# Fitting a nanobody to a charged helix-and-loop site on MalT

This site posed a problem of mixed chemistry. A tyrosine and a short, largely nonpolar loop lay among helical arginines and glutamates, so a binder had to cover hydrophobic surface while leaving nearby charges either solvated or suitably paired. The target was the HTH-type transcriptional regulator MalT from Micromonospora, possibly a single domain of it, and the binder was a 122-residue nanobody (VHH).

Target sequence: MSDLVRGADERRADEPPKRPAGPERTLDEPLTERELTILRYLQSILSNVEIASELSLSVNTVKTHVRNIYRKLDATRRREAVRRARELRLI

Starting nanobody: QVQLQESGGGLVQPGGSLTLSCAASGYTDIIHLMGWFRQAPGKENEGVAAIVFRSGRQTYADSVKGRFTISRDNAKDTVYLRMNSLKPEDTAIYYCASLPQDPELGYLFMYWGQGTQVTVSS

Here is the predicted structure of the unmutated complex.
Amino acid sequence: MSDLVRGADERRADEPPKRPAGPERTLDEPLTERELTILRYLQSILSNVEIASELSLSVNTVKTHVRNIYRKLDATRRREAVRRARELRLI
Amino acid sequence: QVQLQESGGGLVQPGGSLTLSCAASGYTDIIHLMGWFRQAPGKENEGVAAIVFRSGRQTYADSVKGRFTISRDNAKDTVYLRMNSLKPEDTAIYYCASLPQDPELGYLFMYWGQGTQVTVSS
């Protein structure tokens, strides 16, 4: 059993995706369902405008969710937020 | 579960072309988007291109716009990355990735392939 969580240098091709464990409850403030949905898109190269289009939300609404995601994950940019989310098994 | 298998990598001269394929298998009805990432030695993993299955939206990194084209065969759960005008800086391991559509199935992770090497050198 390996408990080592891979950081920003995780090699994505050599490791099969792990099933979600559902550990959202380990955050001081859990992500909402909408925040989780947007977080899934943050793994892709889609911009906030493109995410808004795909979800039929305004860009400002997406930006607000992204800001909240960053705050809850203690991240300052998308790559860091995705990395932290993976470490916590939220994605 | 979704499993992804890349193919089509290889050695090519600068200015040449390659087409990568990514075949999805398993529980593919949940796939919402697929795309390509790449990692060169000593560099961070970077997104290259993505296609959203429902809308057909294609998105590209600035570094590949105009040279690379992502496409999908709707009858197969397969996406392609046609790479033209290849440059030495395109040398990398290319990974296919997919994002599931239905979070009720517990799939919050992006699924990844094992990678295929693309080498652009004279």

All structures were generated computationally, and the effects on binding were predicted from those models rather than measured. Each mutant was compared with the template, meaning the best design up to that point. Residues belong to the binder unless identified as the target's, and numbering is sequential along each chain, not by an antibody scheme.

## Mutant 1

Ile30Leu/Gln58Thr/Phe109Val changed one residue in each of the three binding loops, or CDRs. Ile30 and Gln58 had no stable contacts, while Phe109 in CDR3 rested against target Pro17, Arg19 and Ile91.

Predicted binding improved, and the mutant became the template. Val109 kept none of those contacts, Leu30 made none, and Thr58 only grazed target Glu50. The binder shifted, bringing Tyr107 onto target Arg40 and Leu108 onto target Tyr41. That packing may have outweighed the losses, which included His32's packing against target Tyr41 and hydrogen bonds to target Ser53 and Glu54.

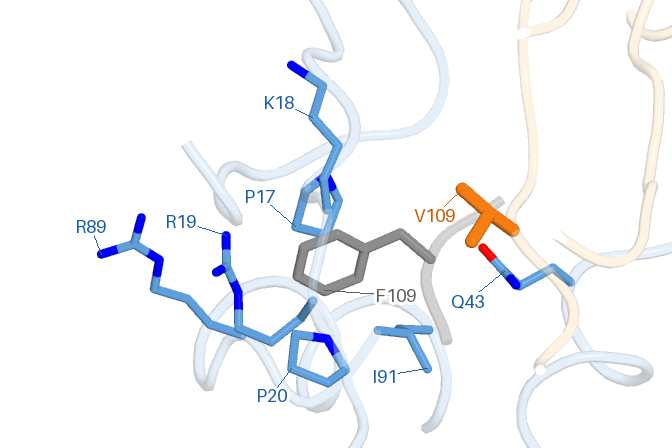
Phe109Val, with the old side chain in gray, the new one in orange, and target residues including Pro17, Arg19 and Ile91 in blue. Throughout, dashed lines are the polar contacts of just the one model drawn; a bond that most other predictions lack is treated as absent in the text.

## Mutant 2

His32Lys/Phe53Ala replaced a CDR1 histidine that hydrogen-bonded to target Tyr41 and a CDR2 phenylalanine with no lasting contact.

The modelled interaction got stronger, so both substitutions were kept. In the adjusted pose, Lys32 just brushed target Tyr41 and Glu54, and Ala53 had no partner. These contacts did not explain the gain, although a positive charge near the glutamate may have helped.

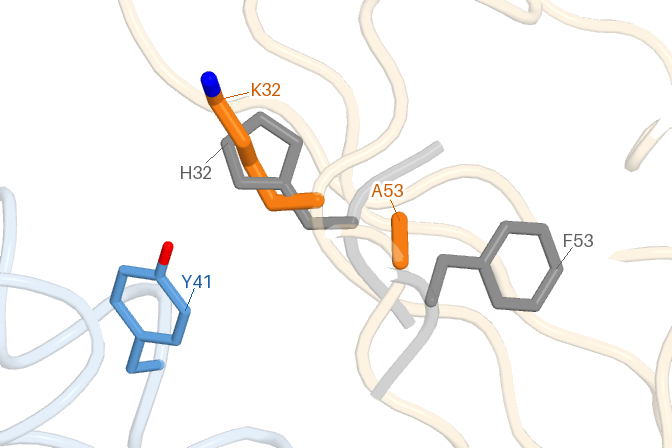
His32Lys/Phe53Ala, shown with target Tyr41.

## Mutant 3

In Ser55Thr/Arg57Thr/Gln101Leu, the only replaced residue engaging the target was Arg57 of CDR2, which formed a salt bridge with target Glu50.

This mutant was expected to be a stronger binder and took over as the template. Thr57 packed against target Glu50 while Thr59 ceased to, Thr55 lightly touched target Glu54, and Leu101 stayed clear. As the binder moved, Arg54 gained hydrogen bonds to the backbone and side chain of target Ser53. Better placement of Arg54 plausibly compensated for the lost salt bridge.

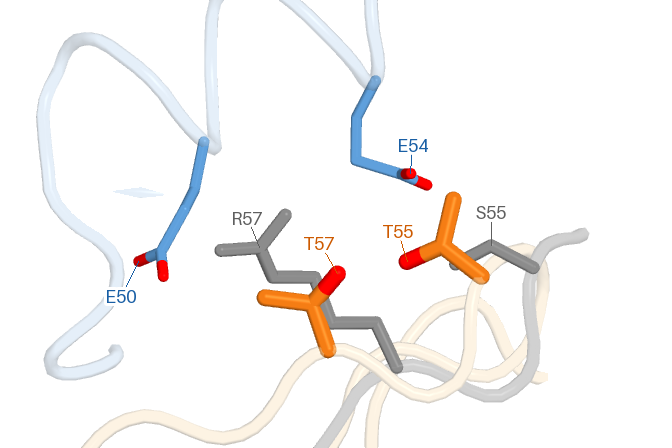
Ser55Thr/Arg57Thr beside target Glu50 and Glu54.

## Mutant 4

Lys32Val/Leu105Asp shortened Lys32, which by then lay against target Tyr41, and put an acid at a CDR3 position without steady contacts.

Predicted binding was greatly reduced, and the template was retained. No reliable pose emerged. Lost packing at position 32 or a disturbance of CDR3 by the new charge could have been responsible.

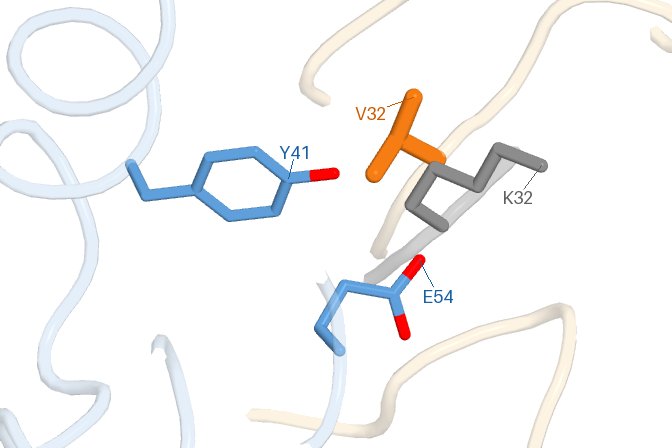
Lys32Val with target Tyr41 and Glu54.

## Mutant 5

Ala53Ser/Leu101Tyr introduced hydroxyl-bearing side chains in CDR2 and CDR3, where neither old residue consistently touched the target.

Predicted binding was essentially unchanged, and neither substitution was adopted. The new residues also found no partners, which probably explains why they were tolerated.

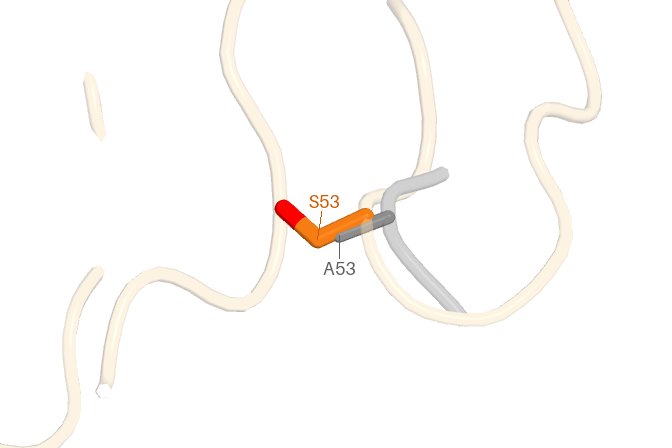
Ala53Ser, with no target residue near enough to be drawn.

## Mutant 6

Leu99Asn/Tyr107Trp altered two CDR3 residues. Leu99 had packed against target Tyr41, and Tyr107 against target Arg40.

The modelled interaction got much weaker, leaving the template in place. The binder could not be positioned with confidence. A polar amide may have been a poor replacement for leucine against an aromatic ring, or tryptophan may have been too bulky, but the two effects could not be separated.

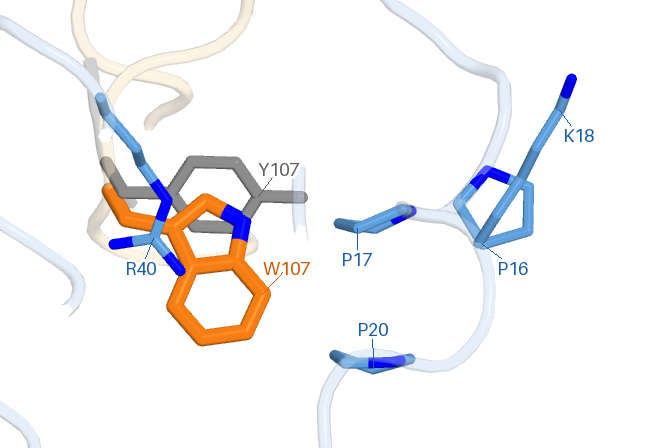
Tyr107Trp with target Arg40, Pro16, Pro17, Lys18 and Pro20.

## Mutant 7

Thr59Val/Leu99Val removed a hydroxyl from CDR2 and shortened a CDR3 side chain. Thr59 had touched target Ile45 and hydrogen-bonded to target Glu50, while Leu99 lay on target Tyr41.

The result was expected to be a far weaker binder and was discarded. Val59 touched both of threonine's partners but could not form the hydrogen bond, and Val99 lost contact. The shifted pose also drew Leu33 off target Tyr41 and Ser44. Both the missing hydroxyl and the shorter reach probably mattered, conservative as the substitutions looked.

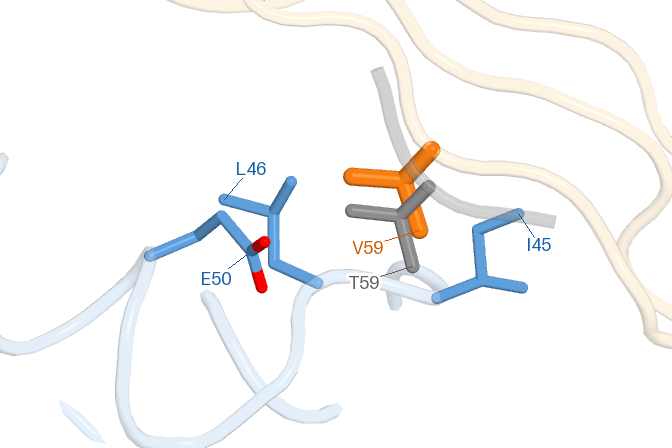
Thr59Val among target Ile45, Leu46 and Glu50.

## Mutant 8

Arg54Ser/Thr58Asn changed two CDR2 residues. Arg54 had hydrogen-bonded to target Ser53 and formed a salt bridge with target Glu54, whereas Thr58 only skimmed target Glu50.

Predicted binding was reduced, and the template stood. Ser54 hydrogen-bonded to target Glu54 but did not engage target Ser53. Asn58 remained marginal, and Thr59 regained packing on target Glu50 as the pose moved. The loss of arginine's charge and length was the likeliest cause.

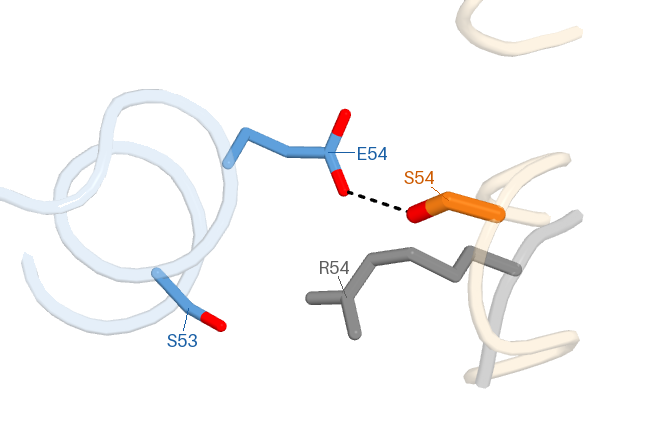
Arg54Ser opposite target Ser53 and Glu54.

## Mutant 9

Arg54Pro/Thr55Pro/Tyr111Met placed consecutive prolines in CDR2 and a methionine in CDR3. Arg54 had held target Ser53 and Glu54, Thr55 had grazed that glutamate, and Tyr111 had no regular partner.

The modelled interaction weakened sharply, so nothing was carried forward. None of the new residues kept in contact, although Thr59 settled against target Glu50. Besides removing the arginine's polar bonds, the prolines may have distorted the loop by restricting its backbone.

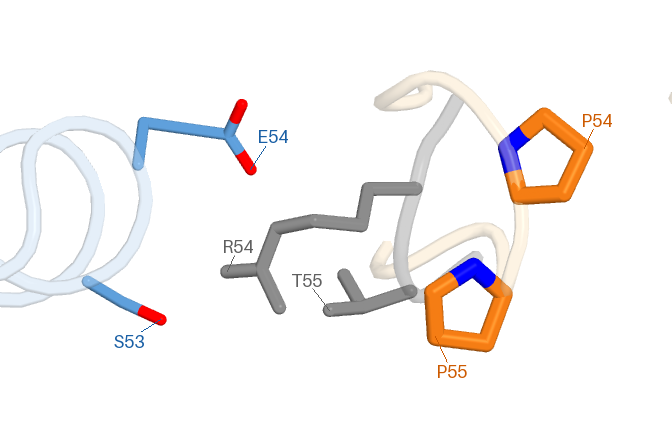
Arg54Pro/Thr55Pro with target Ser53 and Glu54.

## Mutant 10

Asp102Asn neutralized a CDR3 aspartate that had no persistent contact with the target.

Predicted binding stayed about the same, and the template kept its aspartate. The pose moved, but Asn102 remained unengaged, suggesting that this charge mattered little to the interface.

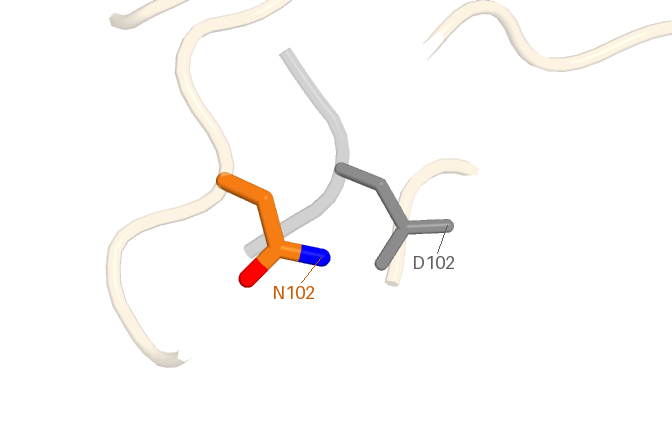
Asp102Asn, with no target residue within drawing range.

## Mutant 11

Val52Lys/Tyr107Thr/Leu108Arg exchanged three packing residues for polar or charged ones. Val52 in CDR2 had touched target Leu46 and Glu54, Tyr107 target Arg40, and Leu108 target Arg40 and Tyr41.

Expected to be a much weaker binder, this mutant was dropped. Its pose was too uncertain to assign contacts. Plausible causes included lost nonpolar packing, a lysine beside target Leu46, and repulsion between Arg108 and target Arg40.

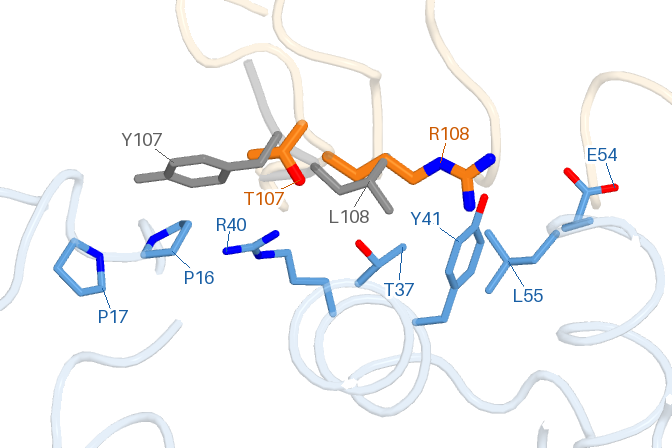
Tyr107Thr/Leu108Arg laid onto the template's pose, with target residues including Arg40 and Tyr41.

## Mutant 12

Pro100Ala removed the ring from a CDR3 residue that had no steady target contact in the template.

The modelled interaction got stronger, and this became the new template. Ala100 made no lasting contact either, but the binder resettled so that Leu99 reached target Arg40 and Met110 reached target Ser44. Releasing proline's backbone constraint probably let other parts of the loop fit more closely.

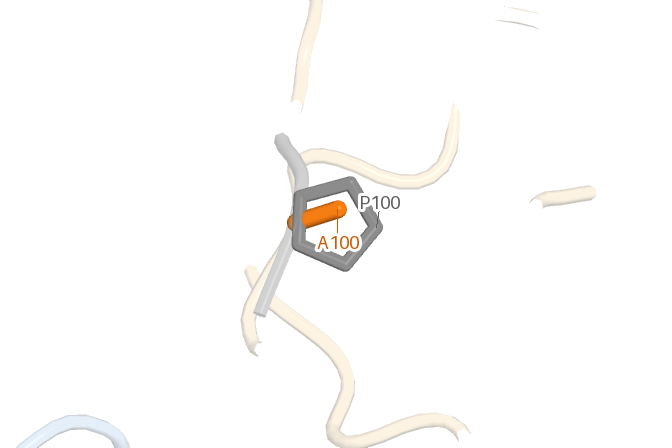
Pro100Ala, with no target residue close enough to show.

## Mutant 13

Leu108Met put an unbranched side chain where leucine had lain against target Arg40 and Tyr41.

Predicted binding was reduced, so leucine stayed. In the altered pose, Met108 kept the arginine contact but lost the tyrosine. Hydrophobicity alone was apparently insufficient, and leucine's branched shape may have been better at spanning both residues.

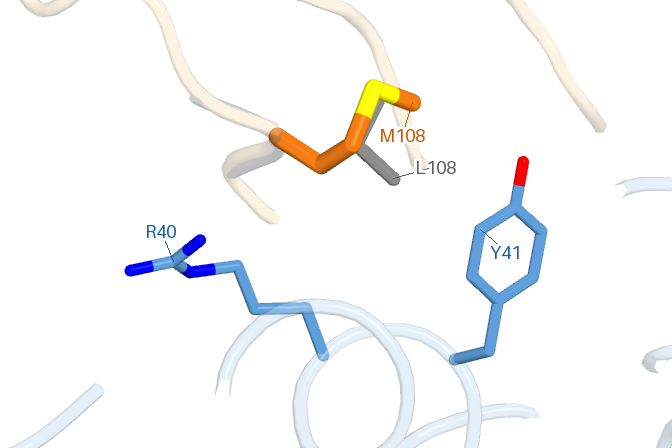
Leu108Met with target Arg40 and Tyr41, the template laid onto the mutant's pose.

## Mutant 14

Ala50Phe/Arg54Phe/Tyr107Gly added two aromatic rings to CDR2 and took one from CDR3. Ala50 had scarcely reached target Ile45 and Leu46, Arg54 had bonded to target Ser53 and Glu54, and Tyr107 had covered target Arg40.

The modelled interaction became far weaker, and the template was kept. Phe50 packed against target Ser44 and Ile45, and Leu108 gained a backbone hydrogen bond to target Arg40. However, Phe54 had no partner, Gly107 hardly made contact, Val52 left target Leu46, and Met110 left target Ser44. The new contacts seemingly could not offset losses across both loops.

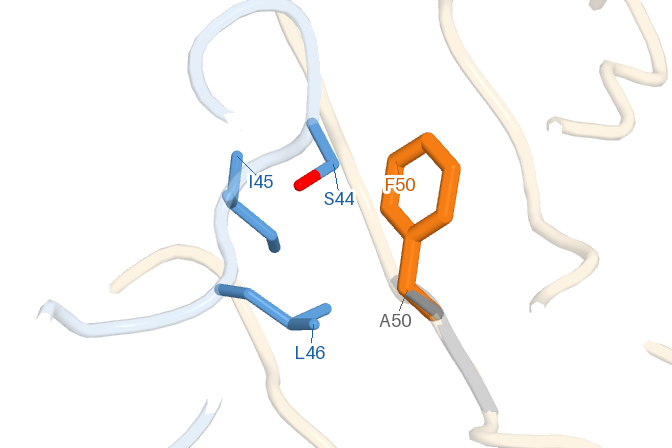
Ala50Phe with target Ser44, Ile45 and Leu46, the template laid onto the mutant's pose.

## Mutant 15

Leu33Thr put a smaller, more polar residue in CDR1, where leucine had spanned target Tyr41, Ser44 and Leu46.

The mutant was expected to be a weaker binder and was set aside. Thr33 reached only target Leu46, though the shift brought framework Phe37 onto target Ile45. Threonine was probably too short to cover this largely nonpolar patch.

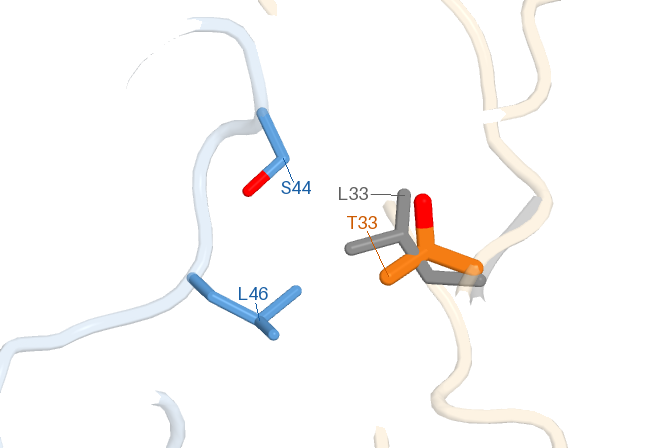
Leu33Thr with target Ser44 and Leu46, the template laid onto the mutant's pose.

## Mutant 16

Leu33Phe/Arg54Pro/Tyr107Ala involved all three CDRs. Leu33 had contacted target Tyr41, Ser44 and Leu46, Arg54 target Ser53 and Glu54, and Tyr107 target Arg40.

Predicted binding was severely reduced, and the template did not change. Phe33 retained only target Ser44, Pro54 lost contact, and Ala107 merely brushed target Arg40. Thr59 picked up target Leu46, while Met110 lost target Ser44. The larger ring at position 33 brought no extra coverage, but any of the substitutions could have contributed to the decline.

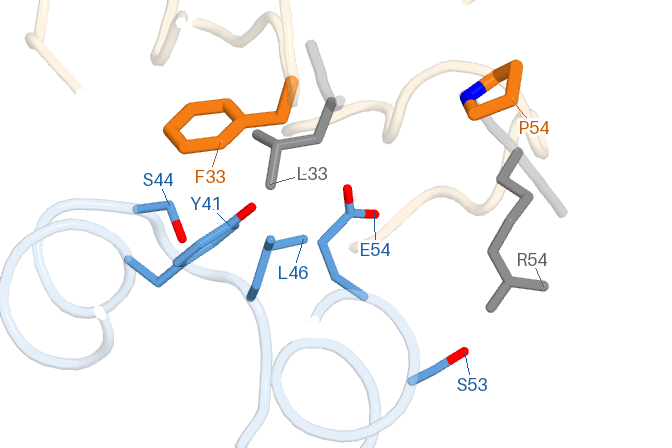
Leu33Phe/Arg54Pro with target Tyr41, Ser44, Leu46, Ser53 and Glu54.

## Mutant 17

Thr57Pro replaced a CDR2 threonine that by then made only glancing contact with target Glu50.

The modelled interaction got weaker, and threonine was retained. Pro57 had no stable contact, and Arg54 lost both its hydrogen bonds to target Ser53 and its salt bridge to target Glu54. Proline probably reshaped the loop that presented the arginine.

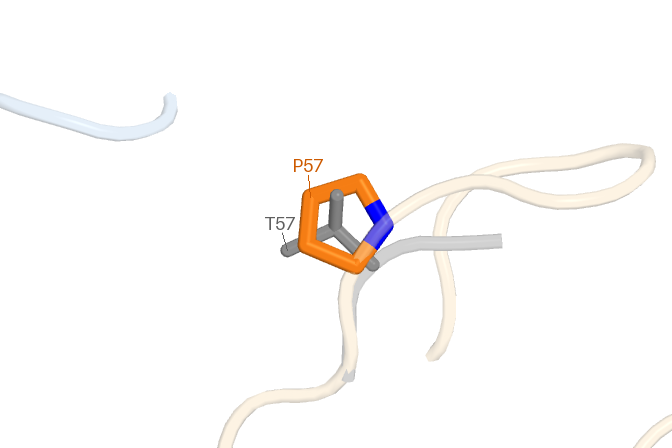
Thr57Pro, with the template laid onto the mutant's pose and no target residue near enough to draw.

## Mutant 18

Thr59Asp introduced a carboxylate where threonine had rested on target Ile45 and hydrogen-bonded to target Glu50.

Predicted binding was reduced, and the substitution was not kept. The pose shifted, with Asp59 still touching the isoleucine but no longer bonded to the glutamate. Like valine, ionized aspartate has no side-chain hydrogen-bond donor, and its charge may also have repelled target Glu50.

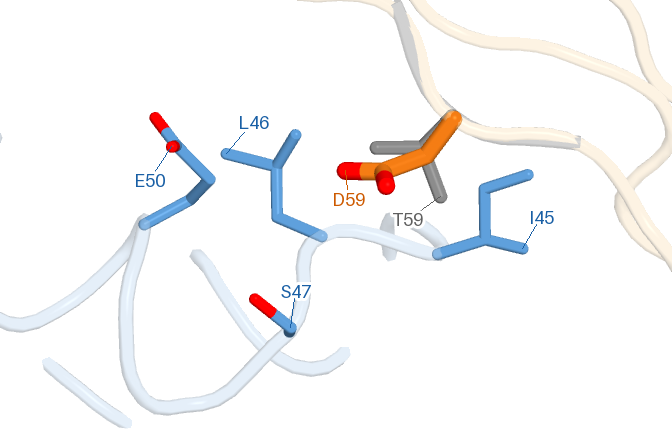
Thr59Asp with target Ile45, Leu46, Ser47 and Glu50, the template laid onto the mutant's pose.

## The final design and what the site favored

Mutant 12 was the best design overall. It carried Ile30Leu/His32Lys/Phe53Ala/Ser55Thr/Arg57Thr/Gln58Thr/Pro100Ala/Gln101Leu/Phe109Val, had a confidently modelled interface, and was expected to be a far stronger binder than the starting nanobody.

Final sequence: QVQLQESGGGLVQPGGSLTLSCAASGYTDLIKLMGWFRQAPGKENEGVAAIVARTGTTTYADSVKGRFTISRDNAKDTVYLRMNSLKPEDTAIYYCASLALDPELGYLVMYWGQGTQVTVSS

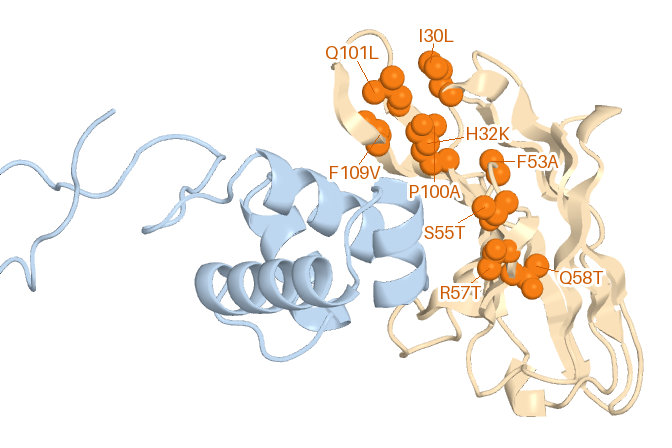
The final complex, with the target in pale blue, the binder in pale orange, and side chains that differ from the start as orange spheres.

All the main contact residues of the final design were already present in the starting sequence, so the predicted gains appeared to come from positioning them better. Pro100Ala was the clearest example.

The predictions favored well-fitted nonpolar side chains over the target stretch from Arg40 to Leu46. Leu33 spanned target Tyr41, Ser44 and Leu46, while Leu99 and Leu108 both covered target Arg40 and Tyr41. Single substitutions supported leucine over threonine at position 33 and over methionine at 108. Leu99, Tyr107 on target Arg40, and Val52 on target Leu46 were changed only in combinations, making their requirements less certain. Met110 against target Gln43 and Ser44, and the salt bridge from framework Glu44 to target Arg79, completed the interface, but neither residue was varied.

Along the target's acidic helix, the predictions favored a long, positive side chain at position 54, where arginine engaged target Ser53 and Glu54. They also favored a small hydrogen-bond donor at position 59, where threonine paired with target Glu50. They argued against proline in the CDR2 segment from 54 to 57, an acid facing target Glu50, and shortening or adding charge to the packing residues.